# A helical minibinder against GspF

The starting design was a 91-residue minibinder that laid its second and third helices against General secretion pathway protein GspF from Gammaproteobacteria. All structures and outcomes described here were computed, and none was confirmed by experiment.

Target sequence: MIKRPKTAEAYVSLVDQAIDEVEELRFACEYDGESMGTMPFLEPLEQMVKELRQSMADGSYQFENEDLNFIAVVDAAPDRQLPFKFLFRMINETHRKGLGVEEEEE

Starting binder: NYLDKAEEILQDTLDKIDNVETDLSDVLRNKVKGMVINAAEFLVGQIKEMLEDESDPEERQELIEEFYEDLAKNLGMIHDFYLFLKEQKNQ

Computed backbone of the complex, before any changes:
Amino acid sequence: MIKRPKTAEAYVSLVDQAIDEVEELRFACEYDGESMGTMPFLEPLEQMVKELRQSMADGSYQFENEDLNFIAVVDAAPDRQLPFKFLFRMINETHRKGLGVEEEEE
Amino acid sequence: NYLDKAEEILQDTLDKIDNVETDLSDVLRNKVKGMVINAAEFLVGQIKEMLEDESDPEERQELIEEFYEDLAKNLGMIHDFYLFLKEQKNQ
Repeated sequence: MIKRPKTAEAYVSLVDQAIDEVEELRFACEYDGESMGTMPFLEPLEQMVKELRQSMADGSYQFENEDLNFIAVVDAAPDRQLPFKFLFRMINETHRKGLGVEEEEE
Repeated sequence: NYLDKAEEILQDTLDKIDNVETDLSDVLRNKVKGMVINAAEFLVGQIKEMLEDESDPEERQELIEEFYEDLAKNLGMIHDFYLFLKEQKNQ
């Protein structure tokens, strides 16, 4: 039960949060040393989410009814190795459908 | 109130992570606990927004029950990630 962000600012914050979580996950794996060999998806995922964030910052980003490039990586990653998939899926839902809107009762 | 129960679910997850017997460092344990807290804050924000748009007491309660399930599930997945790290260390 997750609502799409209603403002551009909230959407960008969601992407920033996803980057923070991937960076924390990479830190956890690097600290352990051996987990990096079992989680090869982390570097490309981090790169792709940061590229999305950069496109938002430089104004080239556009909503599109097509999955973001990192969604295939998220779907392929084992759930135990990527515990915050809901963030990436909400970002993708927003990418495809646009910002959330409040519904008014008549 | 639903925020009190949300706090209980959060604390239960944090306690489970604290009770994992492991050689992983306290630095890593604290980082994973931070991930749990961040996820809980996000989901609490979501339910607050949803309840602003819903005045029917019966529908509000249904949203709240779904929120408890989503909270427990997502925080539990972070605990499972911590167990995965423990398993990797032991290999």

Along binder helix 2, Met35 lay against target Glu24 and Phe84, Phe42 against target Leu14, Phe86 and Leu87, and Met50 and Asp53 against the target's N-terminal loop. From binder helix 3, Met77, Ile78 and Phe81 gathered around target Pro83, while Glu87 formed a salt bridge with target Arg80. Each mutant was made from, and compared with, the best design so far, called the incumbent.

## The edge near target Tyr31 and Asp32

Lys89Asn changed a residue near the end of binder helix 3 that only grazed target Asp32. The model expected binding to fall, and the starting design stayed. The asparagine brushed target Asp32 and Glu34, contacts too faint to explain the loss. Its poor fit to helical backbones may have contributed.

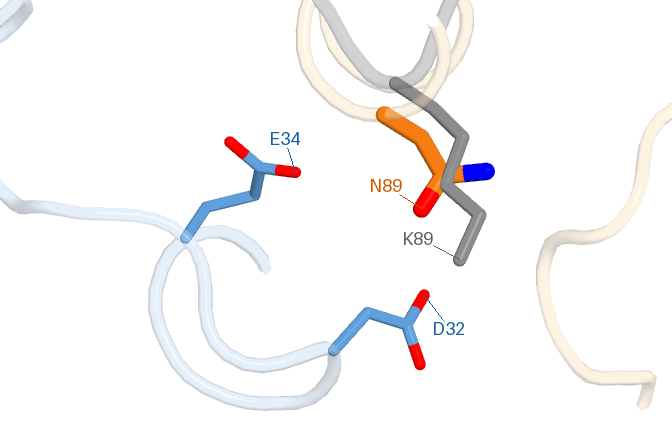
Binder Lys89Asn beside target Asp32 and Glu34, with the old side chain gray, the new one orange and target residues blue. In every panel, a dashed line is a polar contact in that particular model; the discussion ignores those that don't recur across predictions.

Leu28Val shortened a helix 2 side chain that rested on target Ala28. This sequence was predicted to bind far more tightly and became the incumbent. The valine lay against target Tyr31, while binder Phe81 gained target Cys29 and binder Leu85 gained target Ala28 and Cys29. The smaller residue probably made room for helix 3 to settle against the target helix.

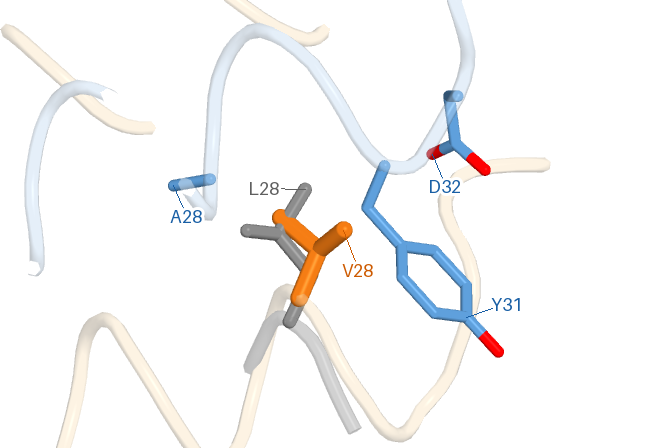
Binder Leu28Val with target Ala28, Tyr31 and Asp32.

## The surface around target Leu25 and Ala28

Phe81Lys replaced a helix 3 ring that touched target Leu25, Ala28, Cys29, Met39, Gln81 and Pro83. The computed verdict was a large loss. The mutant could not be placed reliably on the target, so its contacts were unknown. A flexible, charged chain was presumably a poor substitute for a ring in this mostly nonpolar pocket.

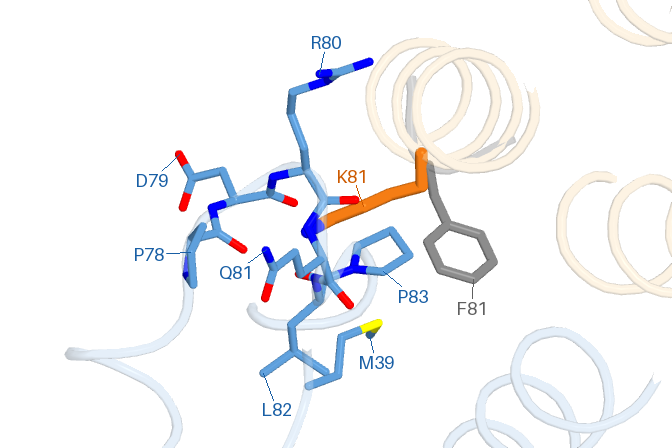
Binder Phe81Lys laid onto the incumbent's pose, with target residues including Met39, Gln81 and Pro83.

Phe81Glu put a negative charge in place of the same ring, between target Leu25 and Pro83. The change seemed to hurt predicted binding severely, and again no dependable arrangement emerged. The failure of both charges suggested that the pocket needed nonpolar bulk and could not repay the cost of stripping water from a charged group.

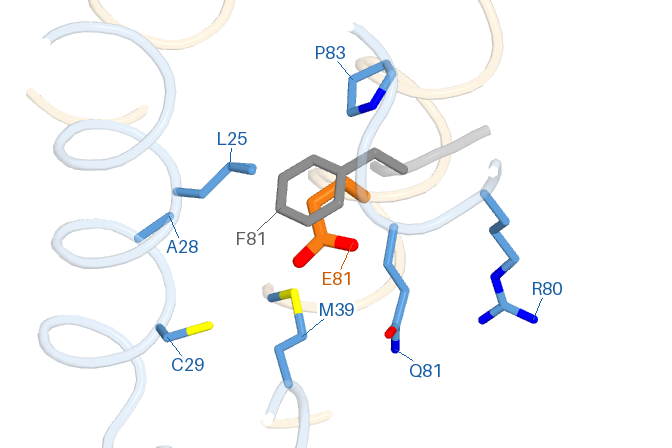
Binder Phe81Glu with target residues including Leu25, Ala28, Cys29 and Pro83.

Met35Tyr altered a helix 2 residue lying among target Glu24, Leu25 and Phe84. Here the model expected binding to fall sharply, and it gave no trustworthy placement. Methionine can bend to follow a narrow space, whereas a rigid ring with a polar tip may not have fitted.

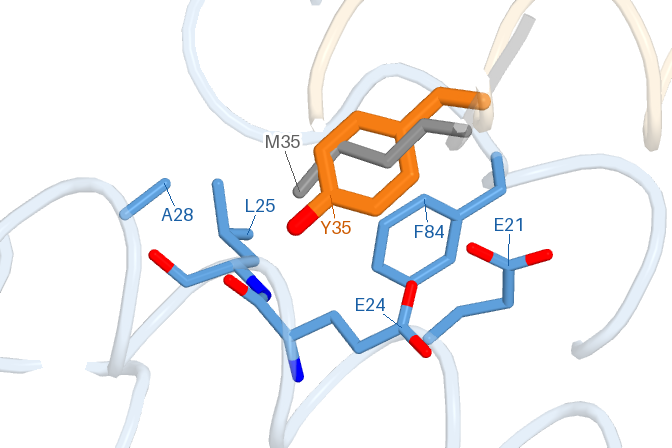
Binder Met35Tyr with target Glu21, Glu24, Leu25, Ala28 and Phe84.

Leu85Tyr enlarged the helix 3 residue covering target Ala28 and Cys29. As modelled, this sequence bound far more loosely. The tyrosine exchanged that packing for a hydrogen bond to target Asp32, and binder Phe81 lost target Cys29. One polar bond was apparently poor compensation for a close nonpolar fit, and the Leu28Val design remained the incumbent.

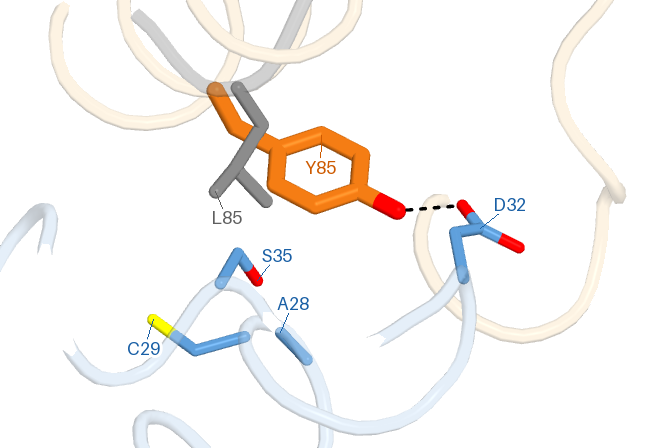
Binder Leu85Tyr with target Ala28, Cys29, Asp32 and Ser35.

## Polar contacts at the target's N-terminus and acidic face

Asp70Thr removed a helix 3 charge that lay just within reach of target Met1. The predicted effect was neutral, and the mutation was not kept. Threonine made fuller contact with that methionine, but extra packing on a possibly mobile chain end seemed to be worth little.

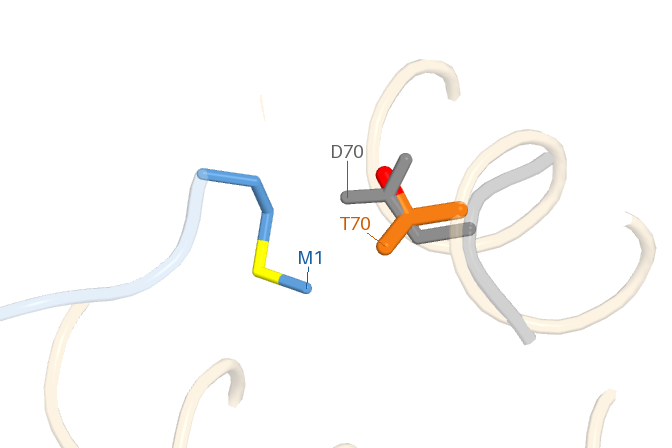
Binder Asp70Thr beside target Met1.

Lys31Ala trimmed a helix 2 residue that lay on target Glu24 and Phe27 and formed a salt bridge with the glutamate. The change seemed to do little to predicted binding and was set aside. Alanine still touched both residues, without the bridge. Elsewhere, binder Phe67 gained target Met1 and binder Phe81 lost target Ala28. The ion pair probably contributed little, as is common where water competes for the charges.

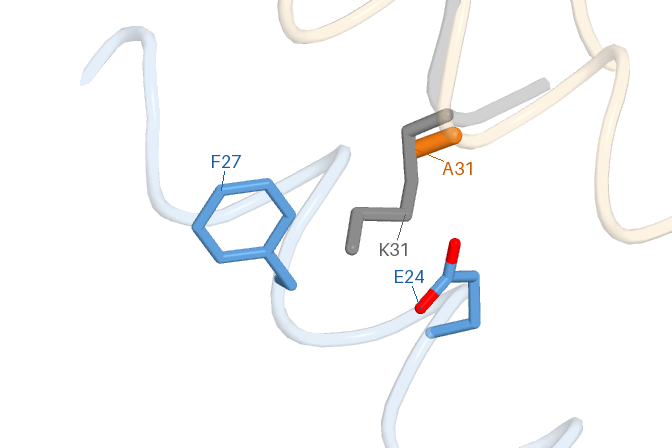
Binder Lys31Ala with target Glu24 and Phe27.

Glu66Asp shortened a helix 3 side chain that leaned on target Met1 and hydrogen-bonded to its backbone. The model expected binding to hold, so the incumbent stood. Aspartate scarcely reached the methionine, while binder Gln88 picked up target Ser35. The details of the contact with target Met1 again appeared unimportant.

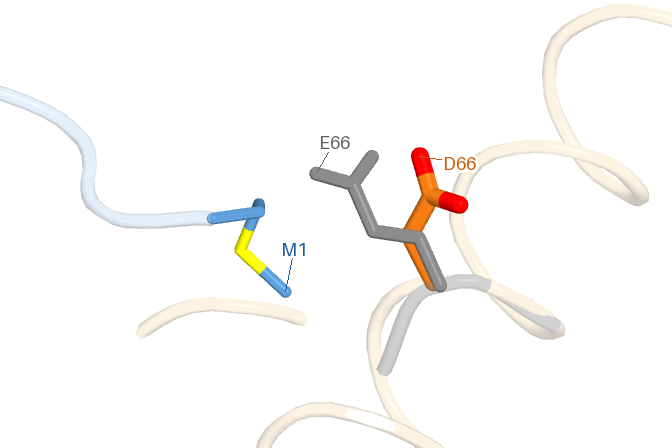
Binder Glu66Asp beside target Met1.

Lys89His placed a small ring where the binder's lysine skimmed target Asp32 and Glu34. The sequence was predicted to bind about as tightly as before and was not adopted. Histidine made the same glancing contacts, suggesting that a full positive charge was unnecessary. Binder Asp70 gained a hydrogen bond to the backbone of target Met1, and binder Gln88 met target Thr38, without evident benefit.

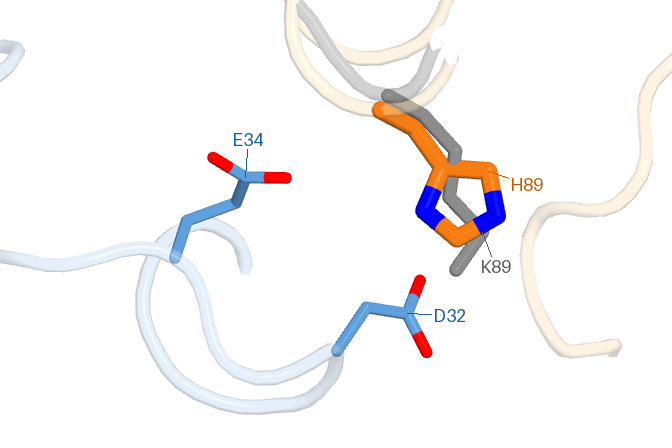
Binder Lys89His with target Asp32 and Glu34.

Asn38Thr exchanged small polar residues on helix 2, at a site in faint contact with target Gln17 and Glu21. The computed verdict was neutral, and asparagine stayed. Threonine engaged the pair just as lightly. Binder Gln46 lost its hydrogen bond to the backbone of target Lys3, which suggested that this bond was dispensable.

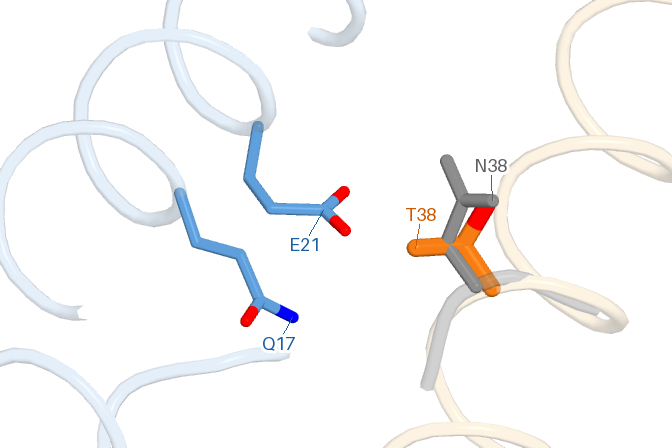
Binder Asn38Thr with target Gln17 and Glu21.

## Along binder helix 2 and the tip of helix 3

Val32Phe introduced a ring at a helix 2 position with no consistent target contact. The change seemed to hurt predicted binding greatly. The phenylalanine reached target Ala28, and binder Phe81 lost its contact with that residue, although binder Gln46 gained target Ile2. The added bulk probably crowded the patch where helix 3 sat.

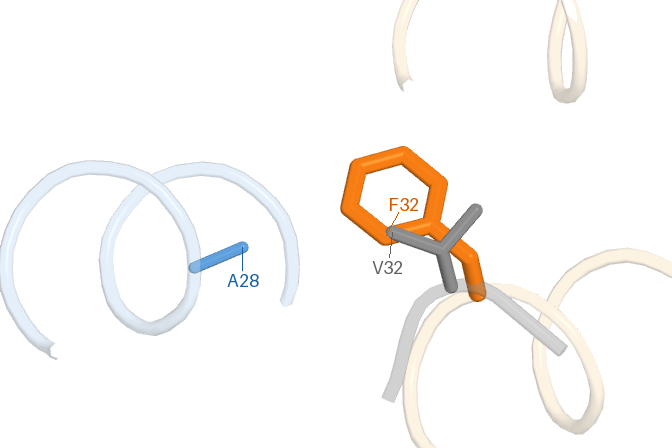
Binder Val32Phe beside target Ala28.

Met50Ile put a branched side chain where helix 2 rested on target Met1 and Lys3. The model expected binding to stay level, and methionine was retained. Isoleucine kept both contacts, and binder Gln46 gained target Ile2. This site apparently accepted either nonpolar shape.

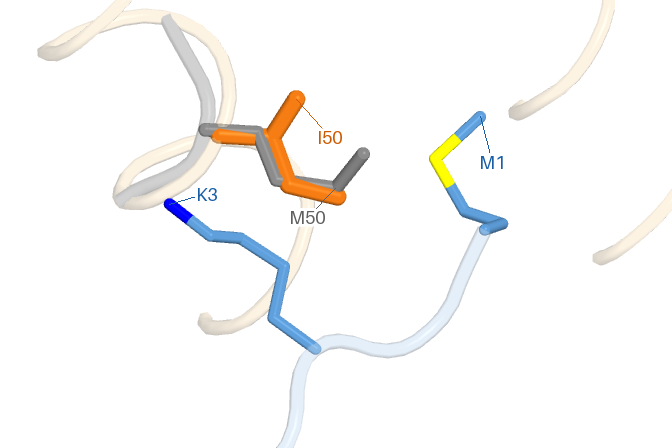
Binder Met50Ile with target Met1 and Lys3.

Lys89Tyr brought a large ring to the binder position loosely adjoining target Asp32 and Glu34. The sequence bound with essentially unchanged tightness in the prediction and was not carried forward. Tyrosine settled against target Asp32, while binder Gln46 lost its bond to the backbone of target Lys3. With lysine, histidine and tyrosine all comparable, the earlier loss seemed peculiar to asparagine.

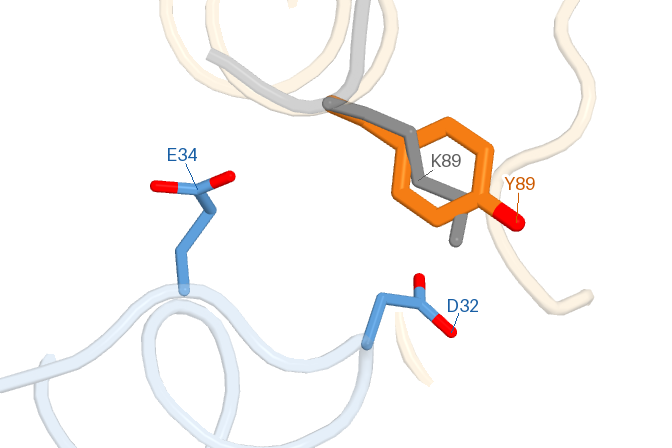
Binder Lys89Tyr with target Asp32 and Glu34.

Met35Lys put a charged chain of similar length in place of the binder methionine among target Glu24, Leu25 and Phe84. The computed verdict was a large loss. Lysine formed a salt bridge with target Glu21 and a hydrogen bond to its backbone, and kept target Glu24 and Phe84, but no longer touched target Leu25. Binder Phe81 also lost target Ala28, and binder Gln46 its bond to target Lys3. Taken with Met35Tyr, this implied a need for a side chain both slender and nonpolar.

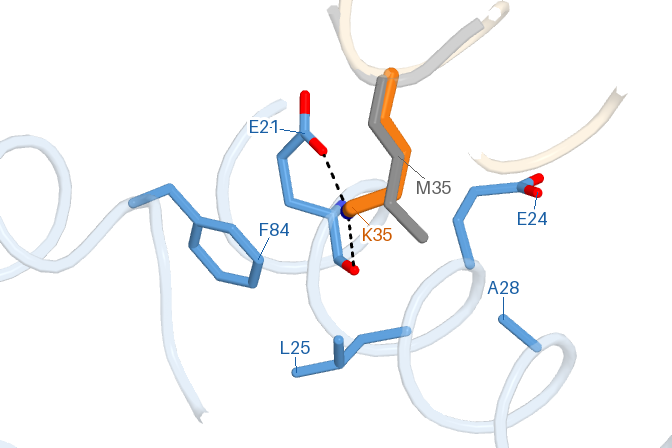
Binder Met35Lys with target Glu21, Glu24, Leu25, Ala28 and Phe84.

## The target loops bearing Pro83 and Lys3

Ile78Tyr, still on the Leu28Val background, enlarged a helix 3 residue that touched target Pro83. The change seemed to help predicted binding, and the mutant became the incumbent. Tyrosine covered both target Pro83 and Phe84, and binder Asp70 gained a hydrogen bond to the backbone of target Met1. Aromatic rings pair well with proline and phenylalanine, so the broader packing was the likely source of the gain.

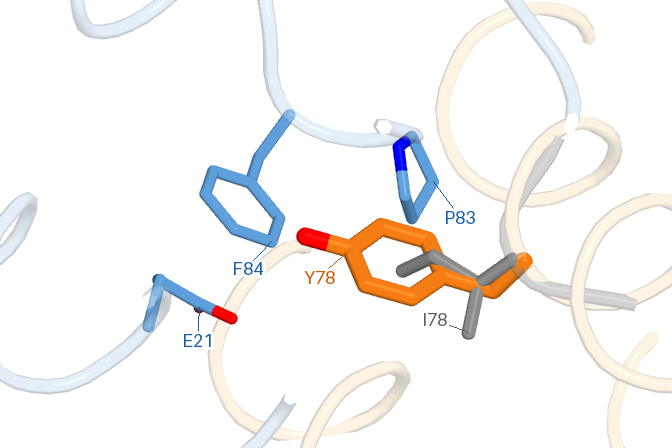
Binder Ile78Tyr with target Glu21, Pro83 and Phe84.

Asp53Glu lengthened a helix 2 acid that formed salt bridges with target Lys3 and Lys6, close to the like charge of target Glu102. The model expected binding to hold, and aspartate stayed. Glutamate kept both bridges and the same acidic neighbour, while binder Phe84 lost target Arg80. The extra length probably left the balance of charges unchanged.

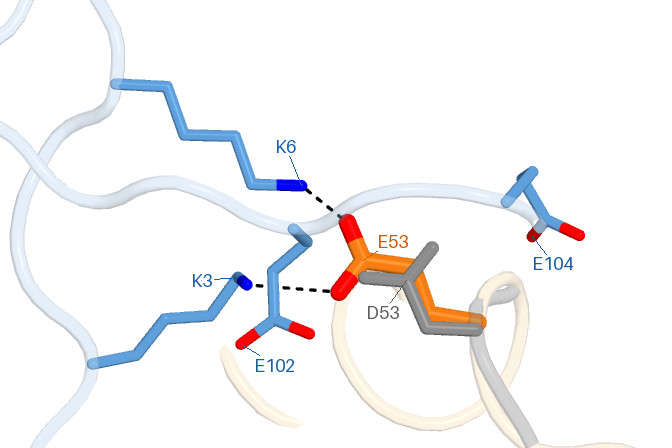
Binder Asp53Glu with target Lys3, Lys6, Glu102 and Glu104.

## The interface as a whole

The best design carried Leu28Val and Ile78Tyr. It ranked far above the start, and its interface was predicted with confidence.

Final binder: NYLDKAEEILQDTLDKIDNVETDLSDVVRNKVKGMVINAAEFLVGQIKEMLEDESDPEERQELIEEFYEDLAKNLGMYHDFYLFLKEQKNQ

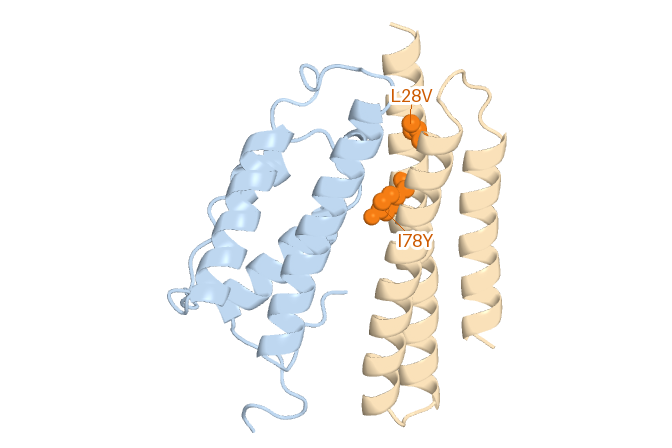
The final complex, with the target pale blue, the binder pale orange and the side chains of binder Val28 and Tyr78 as orange spheres.

The predictions favored a closely fitted nonpolar surface over target Leu25, Ala28, Cys29, Pro83 and Phe84. On the binder, this meant phenylalanine at 81, flexible methionine at 35, leucine at 85, a broad aromatic ring at 78 and compact valine at 28. Binder Phe42 and the salt bridge from binder Glu87 to target Arg80 persisted, but their importance was not tested. Binder positions 31, 38, 50, 53, 66 and 70 tolerated the substitutions tried, and 89 accepted histidine and tyrosine but not asparagine.

The predictions disfavored charge at binder positions 81 and 35, even where lysine at 35 made a new salt bridge, and large rings at 32, 35 and 85. They rewarded added bulk over target Pro83 and Phe84, but around target Ala28 they favored side chains small enough to let binder Phe81 and Leu85 lie close.